# Shaping a nanobody against a 4VR domain protein

The target is a 4-vinyl reductase (4VR) domain-containing protein from a Planctomycetota bacterium, possibly just one domain of it. The site combines helices, a stretch of strand and nearby loops.

Target sequence: MFKAFKATSSEVEVDGRTVLAVTSGILVADVARELLESVGMVDIKPDGWYVQQMWLDAYRRIHDYLGADTLYSIGRRIPYSAQFPDEKMFDVPSALESIDVAYHMAHRGGEIGHYKYVEAGFDHYEIHCDNPYANEFDLGIIVSLVERFRGRLQFDVRYKQAAANPDEDNACVVEIVRV

Starting nanobody: QVQLVESGGGLVQAGDSLRLSCAASGRTSGTLAAGWFRQALGKEREFVAVINLFEGDTYYTDSVKGRFTISRDNAKNTVYLQMNSLKPEDTAVYYCARSNSFNLRVLQGPEAYNYWGQGTQVTVSS

Predicted complex (target, then binder):
């Protein structure tokens, strides 16, 4: 069980490729970069490692100043910025399964939670998110991958359960259903 | 857990404009789209407009295209319907609604909405 924007320890780090999603492909990147800099995250390199709590602090400021829709937009950039196991991603379910793998590749130094893939039925998938990141960021990652791998198929992506009190329990369930 | 309150309805003349507001309160995280529906006396509730709250995409029923604009202010948790060039046929109770879904095609049906307001009356006299 994770609280929103709280790392499990000061030893947990996030890779620079993940942080760099803030700096490109979103409408408000300049302001978001300033918010990163406000917590001491400057000169981010793709191969660098950064204290997760500093990233989460910047993330909270982005949420509070720019809104949850900005976190969603950053989430949509993650599959293009962070390392994913691209060779194992060929359709919607395989791309969804890869989120947890990429998540663990992007972090080190302690407990970080998960993005658990569940096949709930034919063309019906769930991602069970239990981690310190905003539910809107999680949604952006999932929408981005579904759009990239759906081909001609149409899917609805929606919350089955959003966090009721993220400061105490940030878990959510996102549902992906063929329409 | 989400409460929606419409405002801005009233009685106007044909050709006038009105702006409806829908303020959301309570636990609004997890609502991904907002829509407006209307129900004229003796008729079924019909779709008017929808907005994706995160991407801003919109869709309108044909009879209001070019006259009505749906918009959002996410900081205020408020969705608006700007209604221009009003006609007597626009007379109805207008309801705002919110959904856990992003899919604008699905969102044209009232069954896709999880939360509904109480409605505000709009009356357009000729």
């Amino acid at each position: 069980m994770f609280k929103a924007f709280k790392a499990t320890s000061s030893e947990v780090e996030v890779d620079g490729r993940t942080v760099l999603a803030v700096t490109s492909g979103i409408l408000v990147a300049d302001v978001a970069r300033e918010l990163l800099e406000s917590v001491g995250m400057v000169d981010i390199k793709p191969d660098g490692w950064y204290v997760q709590q500093m990233w989460l602090d910047a993330y909270r400021r982005i949420h509070d100043y720019l809104g949850a829709d900005t976190l969603y937009s950053i989430g949509r950039r993650i599959p293009y910025s962070a390392q994913f196991p691209d060779e194992k991603m060929f359709d919607v379910p395989s791309a969804l399964e890869s989120i947890d793998v990429a998540y663990h590749m992007a972090h080190r130094g302690g407990e970080i939670g998960h993005y658990k893939y569940v096949e709930a039925g034919f063309d019906h998938y769930e991602i069970h998110c239990d981690n310190p990141y905003a539910n809107e960021f999680d949604l952006g990652i999932i929408v981005s991958l579904v759009e990239r791998f759906r081909g001609r198929l149409q899917f609805d992506v929606r919350y089955k359960q959003a966090a009721a009190n993220p400061d105490e329990d940030n878990a959510c369930v996102v549902e992906i259903v063929r329409v | 857990q989400v409460q929606l309150v419409e405002s801005g309805g009233g009685l106007v003349q044909a050709g006038d404009s009105l702006r409806l507001s829908c303020a959301a309160s309570g636990r609004t995280s997890g609502t991904l789209a907002a829509g407006w529906f209307r129900q004229a006396l003796g008729k079924e509730r019909e779709f008017v407009a929808v907005i994706n709250l995160f991407e801003g995409d919109t869709y309108y029923t044909d009879s209001v295209k070019g006259r009505f604009t749906i918009s959002r202010d996410n900081a205020k948790n408020t969705v608006y319907l700007q209604m221009n060039s009003l006609k007597p046929e626009d007379t109805a109770v207008y309801y705002c609604a919110r959904s856990n879904s992003f899919n604008l095609r699905v969102l044209q049906g009232p069954e896709a909405y999880n939360y509904w307001g109480q409605g505000t009356q709009v009356t357009v006299s000729s």

None of these nanobodies has been made or assayed, so every structure and outcome is a prediction. Numbering runs sequentially along each chain, without an antibody scheme.

## CDR3 along the target's strand

Trial 1, p.Asn100Met/p.Phe102Trp in CDR3, is predicted to strengthen binding over the starting design. Met100 keeps a backbone hydrogen bond to target Tyr159 and adds packing against it. Phe102 touches target Tyr72, Leu139 and Val143, whereas the larger tryptophan lies against Val143, Glu147 and Val157, hydrogen-bonds to Tyr72, and bonds through its backbone to Asp156 and Val157. Closer pairing with the strand may explain the gain, though neither replacement can be credited alone. Both carry forward as the current lead.

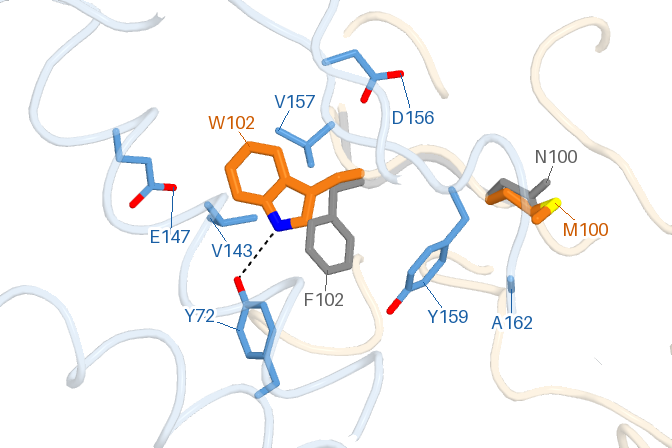
The p.Asn100Met/p.Phe102Trp replacements, with old side chains gray, new ones orange, and target residues including Tyr72, Val157 and Tyr159 blue. Only one of the repeated predictions is pictured each time, with dashes for its possible hydrogen bonds; the text goes by what most predictions agree on, which may be fewer bonds.

## The hydrophobic patch and its polar borders

In trial 2, p.Leu32Ile/p.Phe54Leu is much less likely to bind, by the model. In the current lead, CDR1's Leu32 rests on target Leu139 and Tyr159, while CDR2's Phe54 meets target Asp69, Tyr72 and Glu136. The variant cannot be placed reliably. Losing the flat aromatic ring could be costly, but this trial does not separate the two changes.

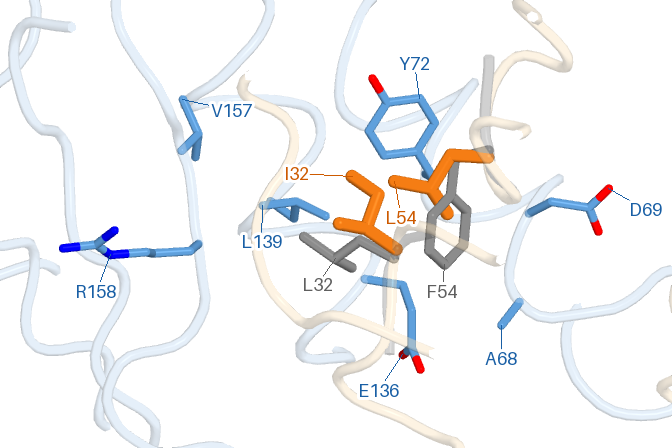
The p.Leu32Ile/p.Phe54Leu variant overlaid on the earlier pose, with target Asp69, Tyr72, Glu136 and Leu139.

Trial 3, p.Arg105Asn in CDR3, is predicted to weaken binding greatly. Arginine leans on target Gln154, while asparagine finds no lasting partner, perhaps for lack of reach. Contacts shift elsewhere too: binder Leu32 trades target Leu139 for Arg158, and binder Trp102 loses its hydrogen bond to target Tyr72.

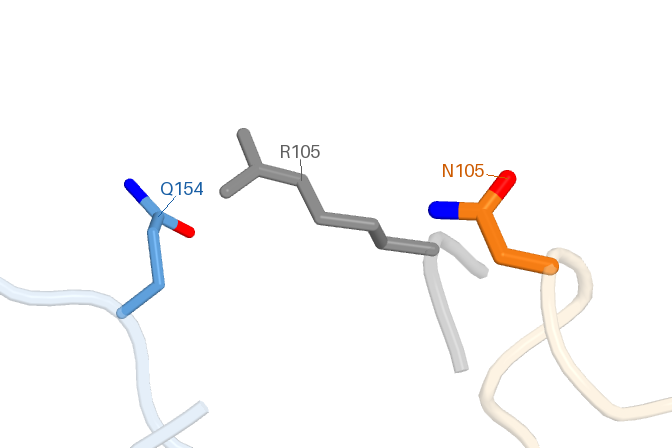
The p.Arg105Asn replacement beside target Gln154.

Trial 4 combines p.Leu32Tyr/p.Trp102Thr and is predicted to be severely damaging. No dependable binding arrangement emerges. Threonine is probably too small to cover target Val143, Glu147 and Val157 as tryptophan does, and tyrosine may crowd the space by target Leu139. Either could account for the loss.

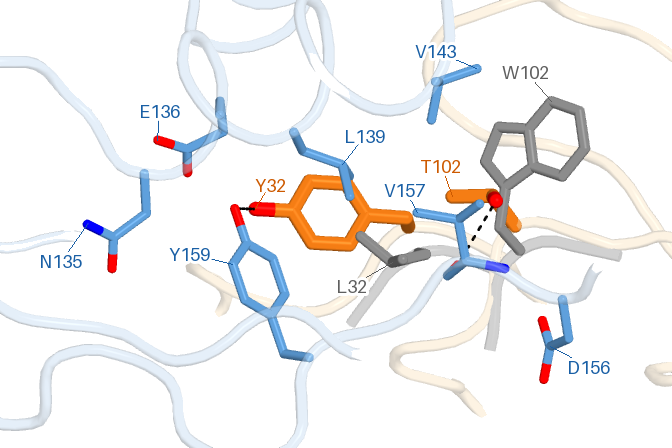
The p.Leu32Tyr/p.Trp102Thr replacements with target Leu139, Val143, Val157 and Tyr159.

With p.Leu32Tyr alone, trial 5 is far less likely to bind, by the model. Its placement is again uncertain, even with binder Trp102 intact. The spot that leucine fills against target Leu139 and Tyr159 seems poorly suited to a bulky ring with a polar tip.

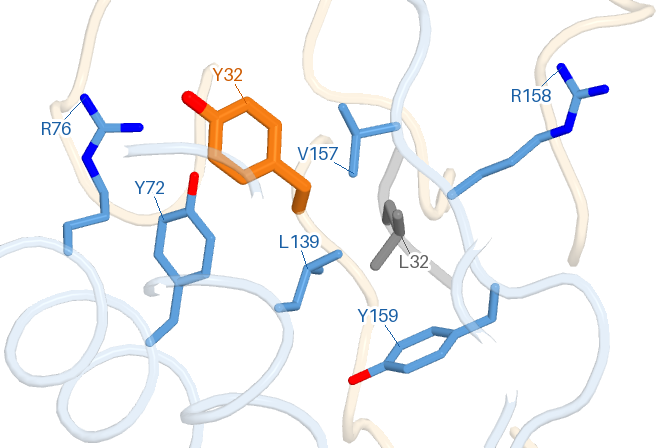
The p.Leu32Tyr replacement with target Tyr72, Leu139 and Tyr159.

For trial 6, p.Leu32Val, the prediction is much weaker binding. The model offers no trustworthy complex to inspect. Valine is hydrophobic but one carbon smaller than leucine, so it may fail to span target Leu139 and Tyr159.

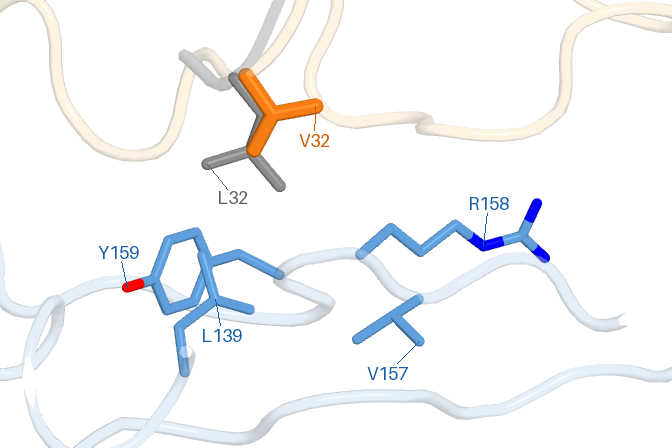
The p.Leu32Val variant superimposed on the earlier pose, near target Leu139 and Tyr159.

Trial 7, p.Glu55Asp in CDR2, is predicted to be highly damaging. Glu55 lies against target Tyr72, hydrogen-bonds to it and forms a salt bridge with Arg76, despite the like charge of target Glu147 nearby. With aspartate, the nanobody's position becomes uncertain. The charge is unchanged, which suggests that side-chain length matters here.

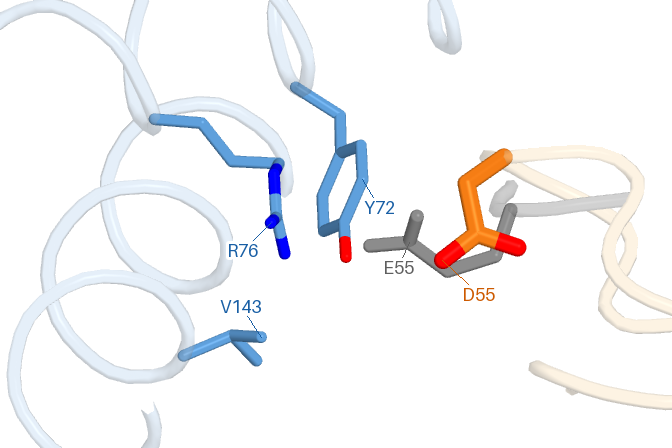
The p.Glu55Asp replacement with target Tyr72, Arg76 and Val143.

## The CDR3 residues flanking position 102

In trial 8, p.Arg105Ala is predicted to weaken binding sharply. Alanine gives up the contact with target Gln154, and the binder's neighbouring Val106 comes away from target Asp156. As with asparagine, the effect spreads, so the long arginine may help position the loop.

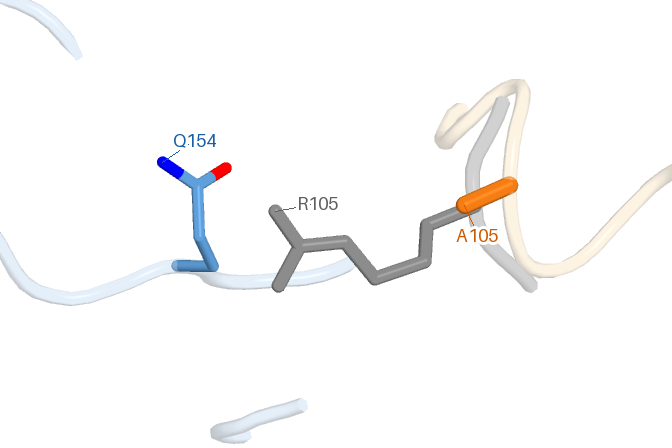
The p.Arg105Ala replacement next to target Gln154.

Trial 9, p.Met100Leu/p.Asn103Gly, leaves the nanobody much less likely to bind, by the model. In the current lead, Met100 sits on target Tyr159, and binder Asn103 hydrogen-bonds to target Asp156 and the backbone of Phe155. The variant has no convincing fit. Glycine removes a polar side chain and may loosen the loop, while leucine adds a branch, but their effects cannot be separated.

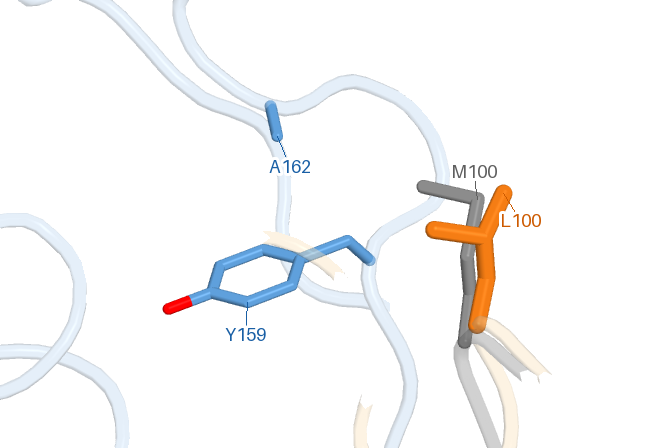
The p.Met100Leu replacement overlaid on the earlier pose, with target Tyr159 and Ala162.

Trial 10, p.Met100Ile, is predicted to be very damaging. Methionine's flexible, unbranched chain lies against target Tyr159, whereas isoleucine branches beside the backbone and may fit that surface badly. Without a reliable structure for the variant, this remains an inference.

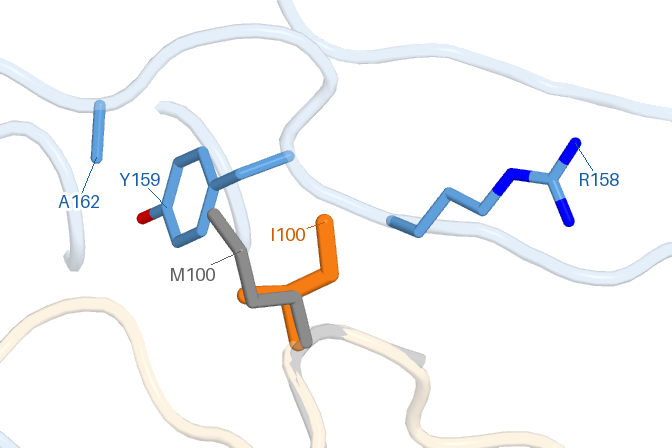
The p.Met100Ile variant placed on the earlier pose, beside target Arg158, Tyr159 and Ala162.

With p.Arg105Gln/p.Val106Ile, trial 11 is predicted to bind far more weakly. The original pair touches target Gln154, Asp156 and Val179, but neither new residue holds a contact. Binder Trp102 and Asn103 also lose hydrogen bonds, to target Tyr72 and the Phe155 backbone respectively. CDR3 appears to sit less snugly, through either replacement or both.

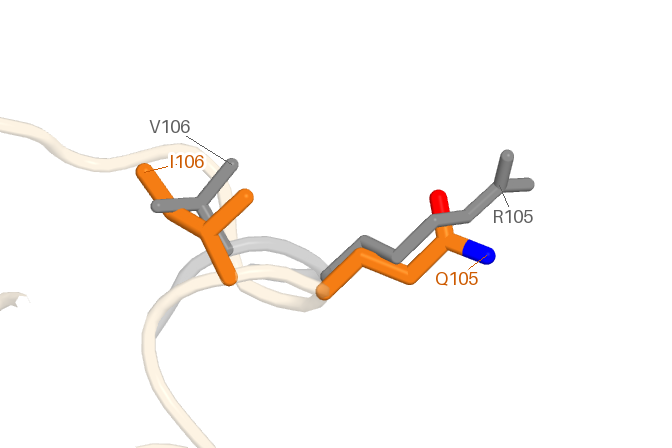
The p.Arg105Gln/p.Val106Ile replacements, with the old binder overlaid on the new pose and no target residue close enough to draw.

## CDR2 away from the contact surface

Trial 12, p.Asn52Arg, is predicted to be advantageous. Neither side chain touches the target consistently, so direct contacts do not explain the gain. Elsewhere, binder Phe54 reaches target Leu139, while binder Arg27 and Asn103 gain hydrogen bonds to the target's Ala162 backbone and Gln154 respectively. Binder Glu55 loses both its salt bridge and its unfavorable closeness to target Glu147, and binder Met100 loses its backbone bond. The loops may simply settle differently. Arg52 joins the current lead.

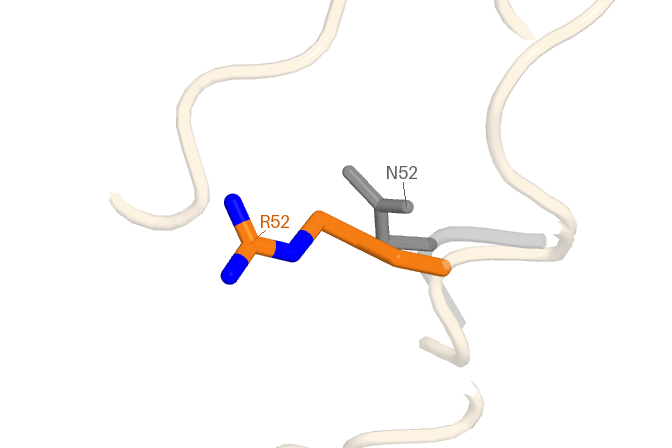
The p.Asn52Arg replacement, with no target residue near enough to show.

## Polar contacts at the strand

In trial 13, p.Ser101Asn/p.Asn103Asp is predicted to weaken binding drastically. Both original CDR3 residues hydrogen-bond to target Asp156, and the variant finds no well-defined placement. Aspartate would bring a negative charge beside that acidic residue, and asparagine may be too large for serine's place.

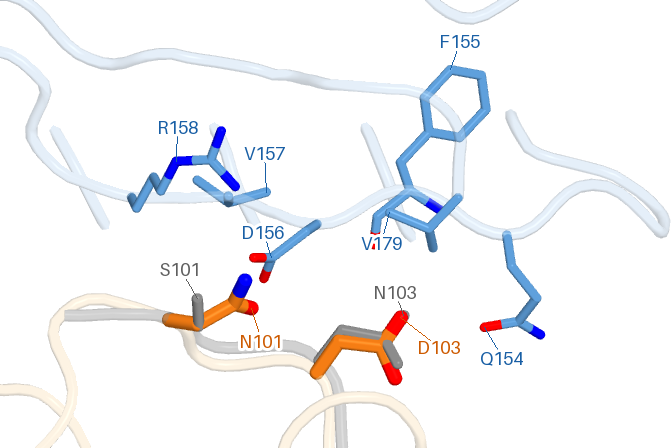
The p.Ser101Asn/p.Asn103Asp variant overlaid on the earlier pose, with target Gln154, Phe155 and Asp156.

Trial 14, p.Leu32Met/p.Ser101Val, is far less likely to bind, by the model. Valine lacks the hydroxyl that suits serine to target Asp156, and methionine may match target Leu139 and Tyr159 less well than leucine. The complex is too uncertain to check either idea.

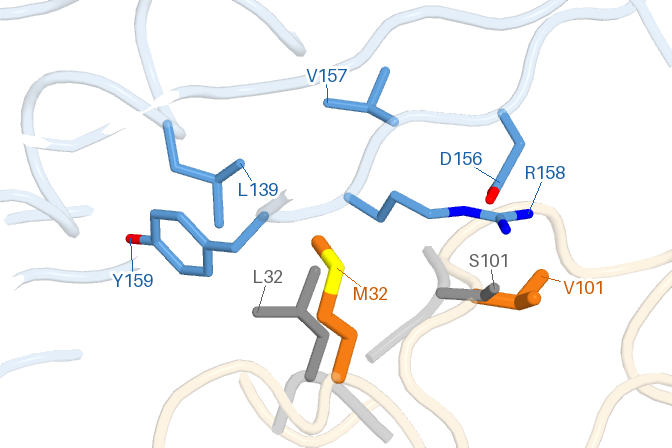
The p.Leu32Met/p.Ser101Val replacements with target Leu139, Asp156 and Tyr159.

Trial 15, p.Asn103Arg, is predicted to be strongly damaging. Arginine keeps the hydrogen bonds to target Gln154, Phe155 and Asp156, and even adds a salt bridge to Glu147. However, it approaches the positive charge of target Arg150 and stops packing against Phe155, while binder Arg105 loses target Gln154. These costs may outweigh the new ion pair.

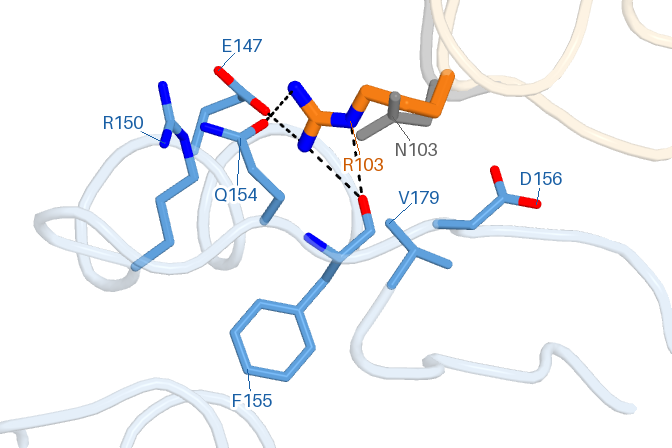
The p.Asn103Arg replacement among target Glu147, Arg150, Gln154, Phe155 and Asp156.

## The CDR1 and CDR2 contacts

For trial 16, p.Arg27Phe/p.Glu55Ala, the model predicts much weaker binding. CDR1's Arg27 hydrogen-bonds to the backbone of target Ala162 and Ala163 and rests on Ala164, but phenylalanine keeps none of this. In CDR2, Ala55 still touches target Tyr72 without the hydrogen bond. Both replacements remove polar interactions, and either may drive the loss.

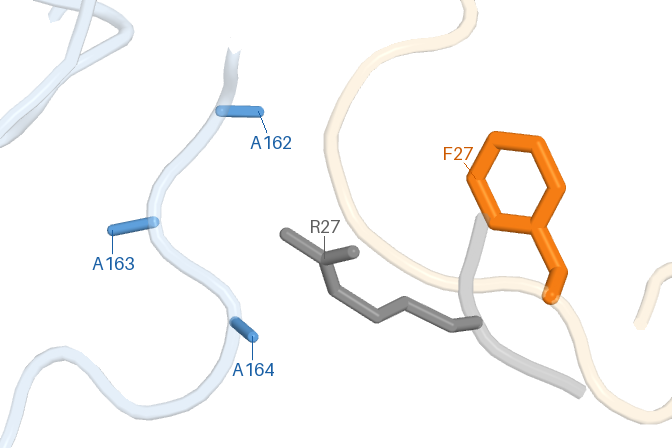
The p.Arg27Phe replacement beside target Ala162, Ala163 and Ala164.

Trial 17, p.Leu32Ile, is more likely to bind, by the model, and is kept. Like leucine, isoleucine nestles against target Leu139 and Tyr159. Binder Met100 regains its backbone bond and packing with Tyr159, and binder Ser29 takes over from Arg27 in bonding to target Ala163, although binder Arg105 leaves target Gln154. A different shape of the same size may seat the loops better. This casts suspicion on p.Phe54Leu in trial 2, though that variant also lacks Arg52.

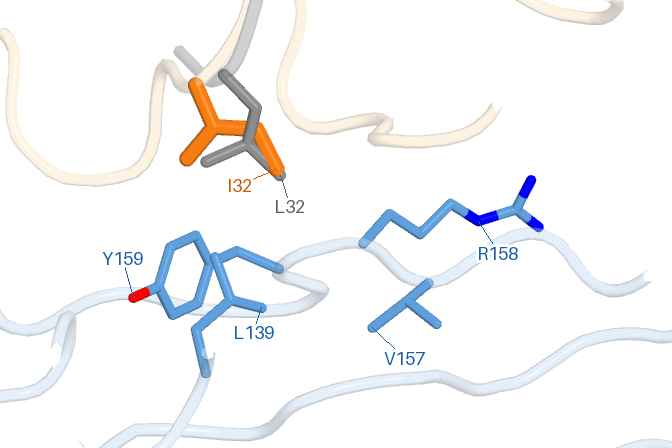
The p.Leu32Ile replacement with target Leu139, Val157, Arg158 and Tyr159.

## The whole interface

The best design overall carries p.Leu32Ile/p.Asn52Arg/p.Asn100Met/p.Phe102Trp. It is predicted to be far more likely to bind than the starting nanobody, and its interface is modelled with confidence.

Final nanobody: QVQLVESGGGLVQAGDSLRLSCAASGRTSGTIAAGWFRQALGKEREFVAVIRLFEGDTYYTDSVKGRFTISRDNAKNTVYLQMNSLKPEDTAVYYCARSMSWNLRVLQGPEAYNYWGQGTQVTVSS

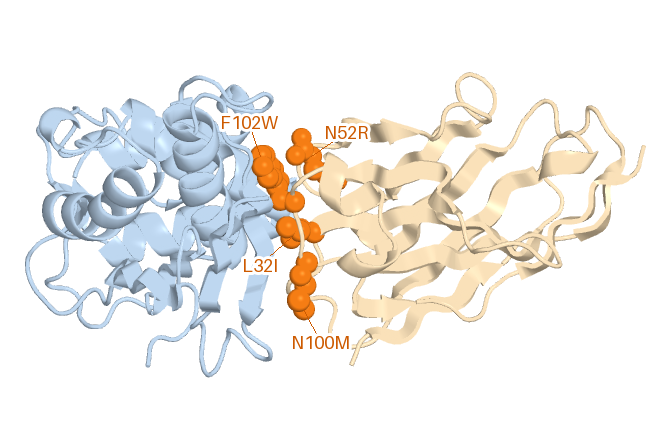
The final complex, with the target pale blue, the binder pale orange and the side chains that differ from the start as orange spheres.

The predictions favor a closely fitted hydrophobic center. The binder's Trp102 covers target Val143, Glu147 and Val157, its unbranched Met100 lies on Tyr159, and both pair their backbones with the target's strand. Binder position 32 prefers isoleucine or leucine against target Leu139 and Tyr159, while the aromatic Phe54 covers the target's helices.

Around that center, the model favors polar side chains of the right reach: binder Glu55 for target Tyr72, and binder Ser101 and Asn103 beside target Asp156. The binder's Arg27 and Val106 are worth retaining at the edges, as are Arg52 and Arg105, whose benefit may be indirect.

The predictions argue against valine or tyrosine at binder position 32, isoleucine at 100, arginine at 103, and shorter side chains at 55 or 105. Even a conservative replacement can carry a large predicted cost on this surface.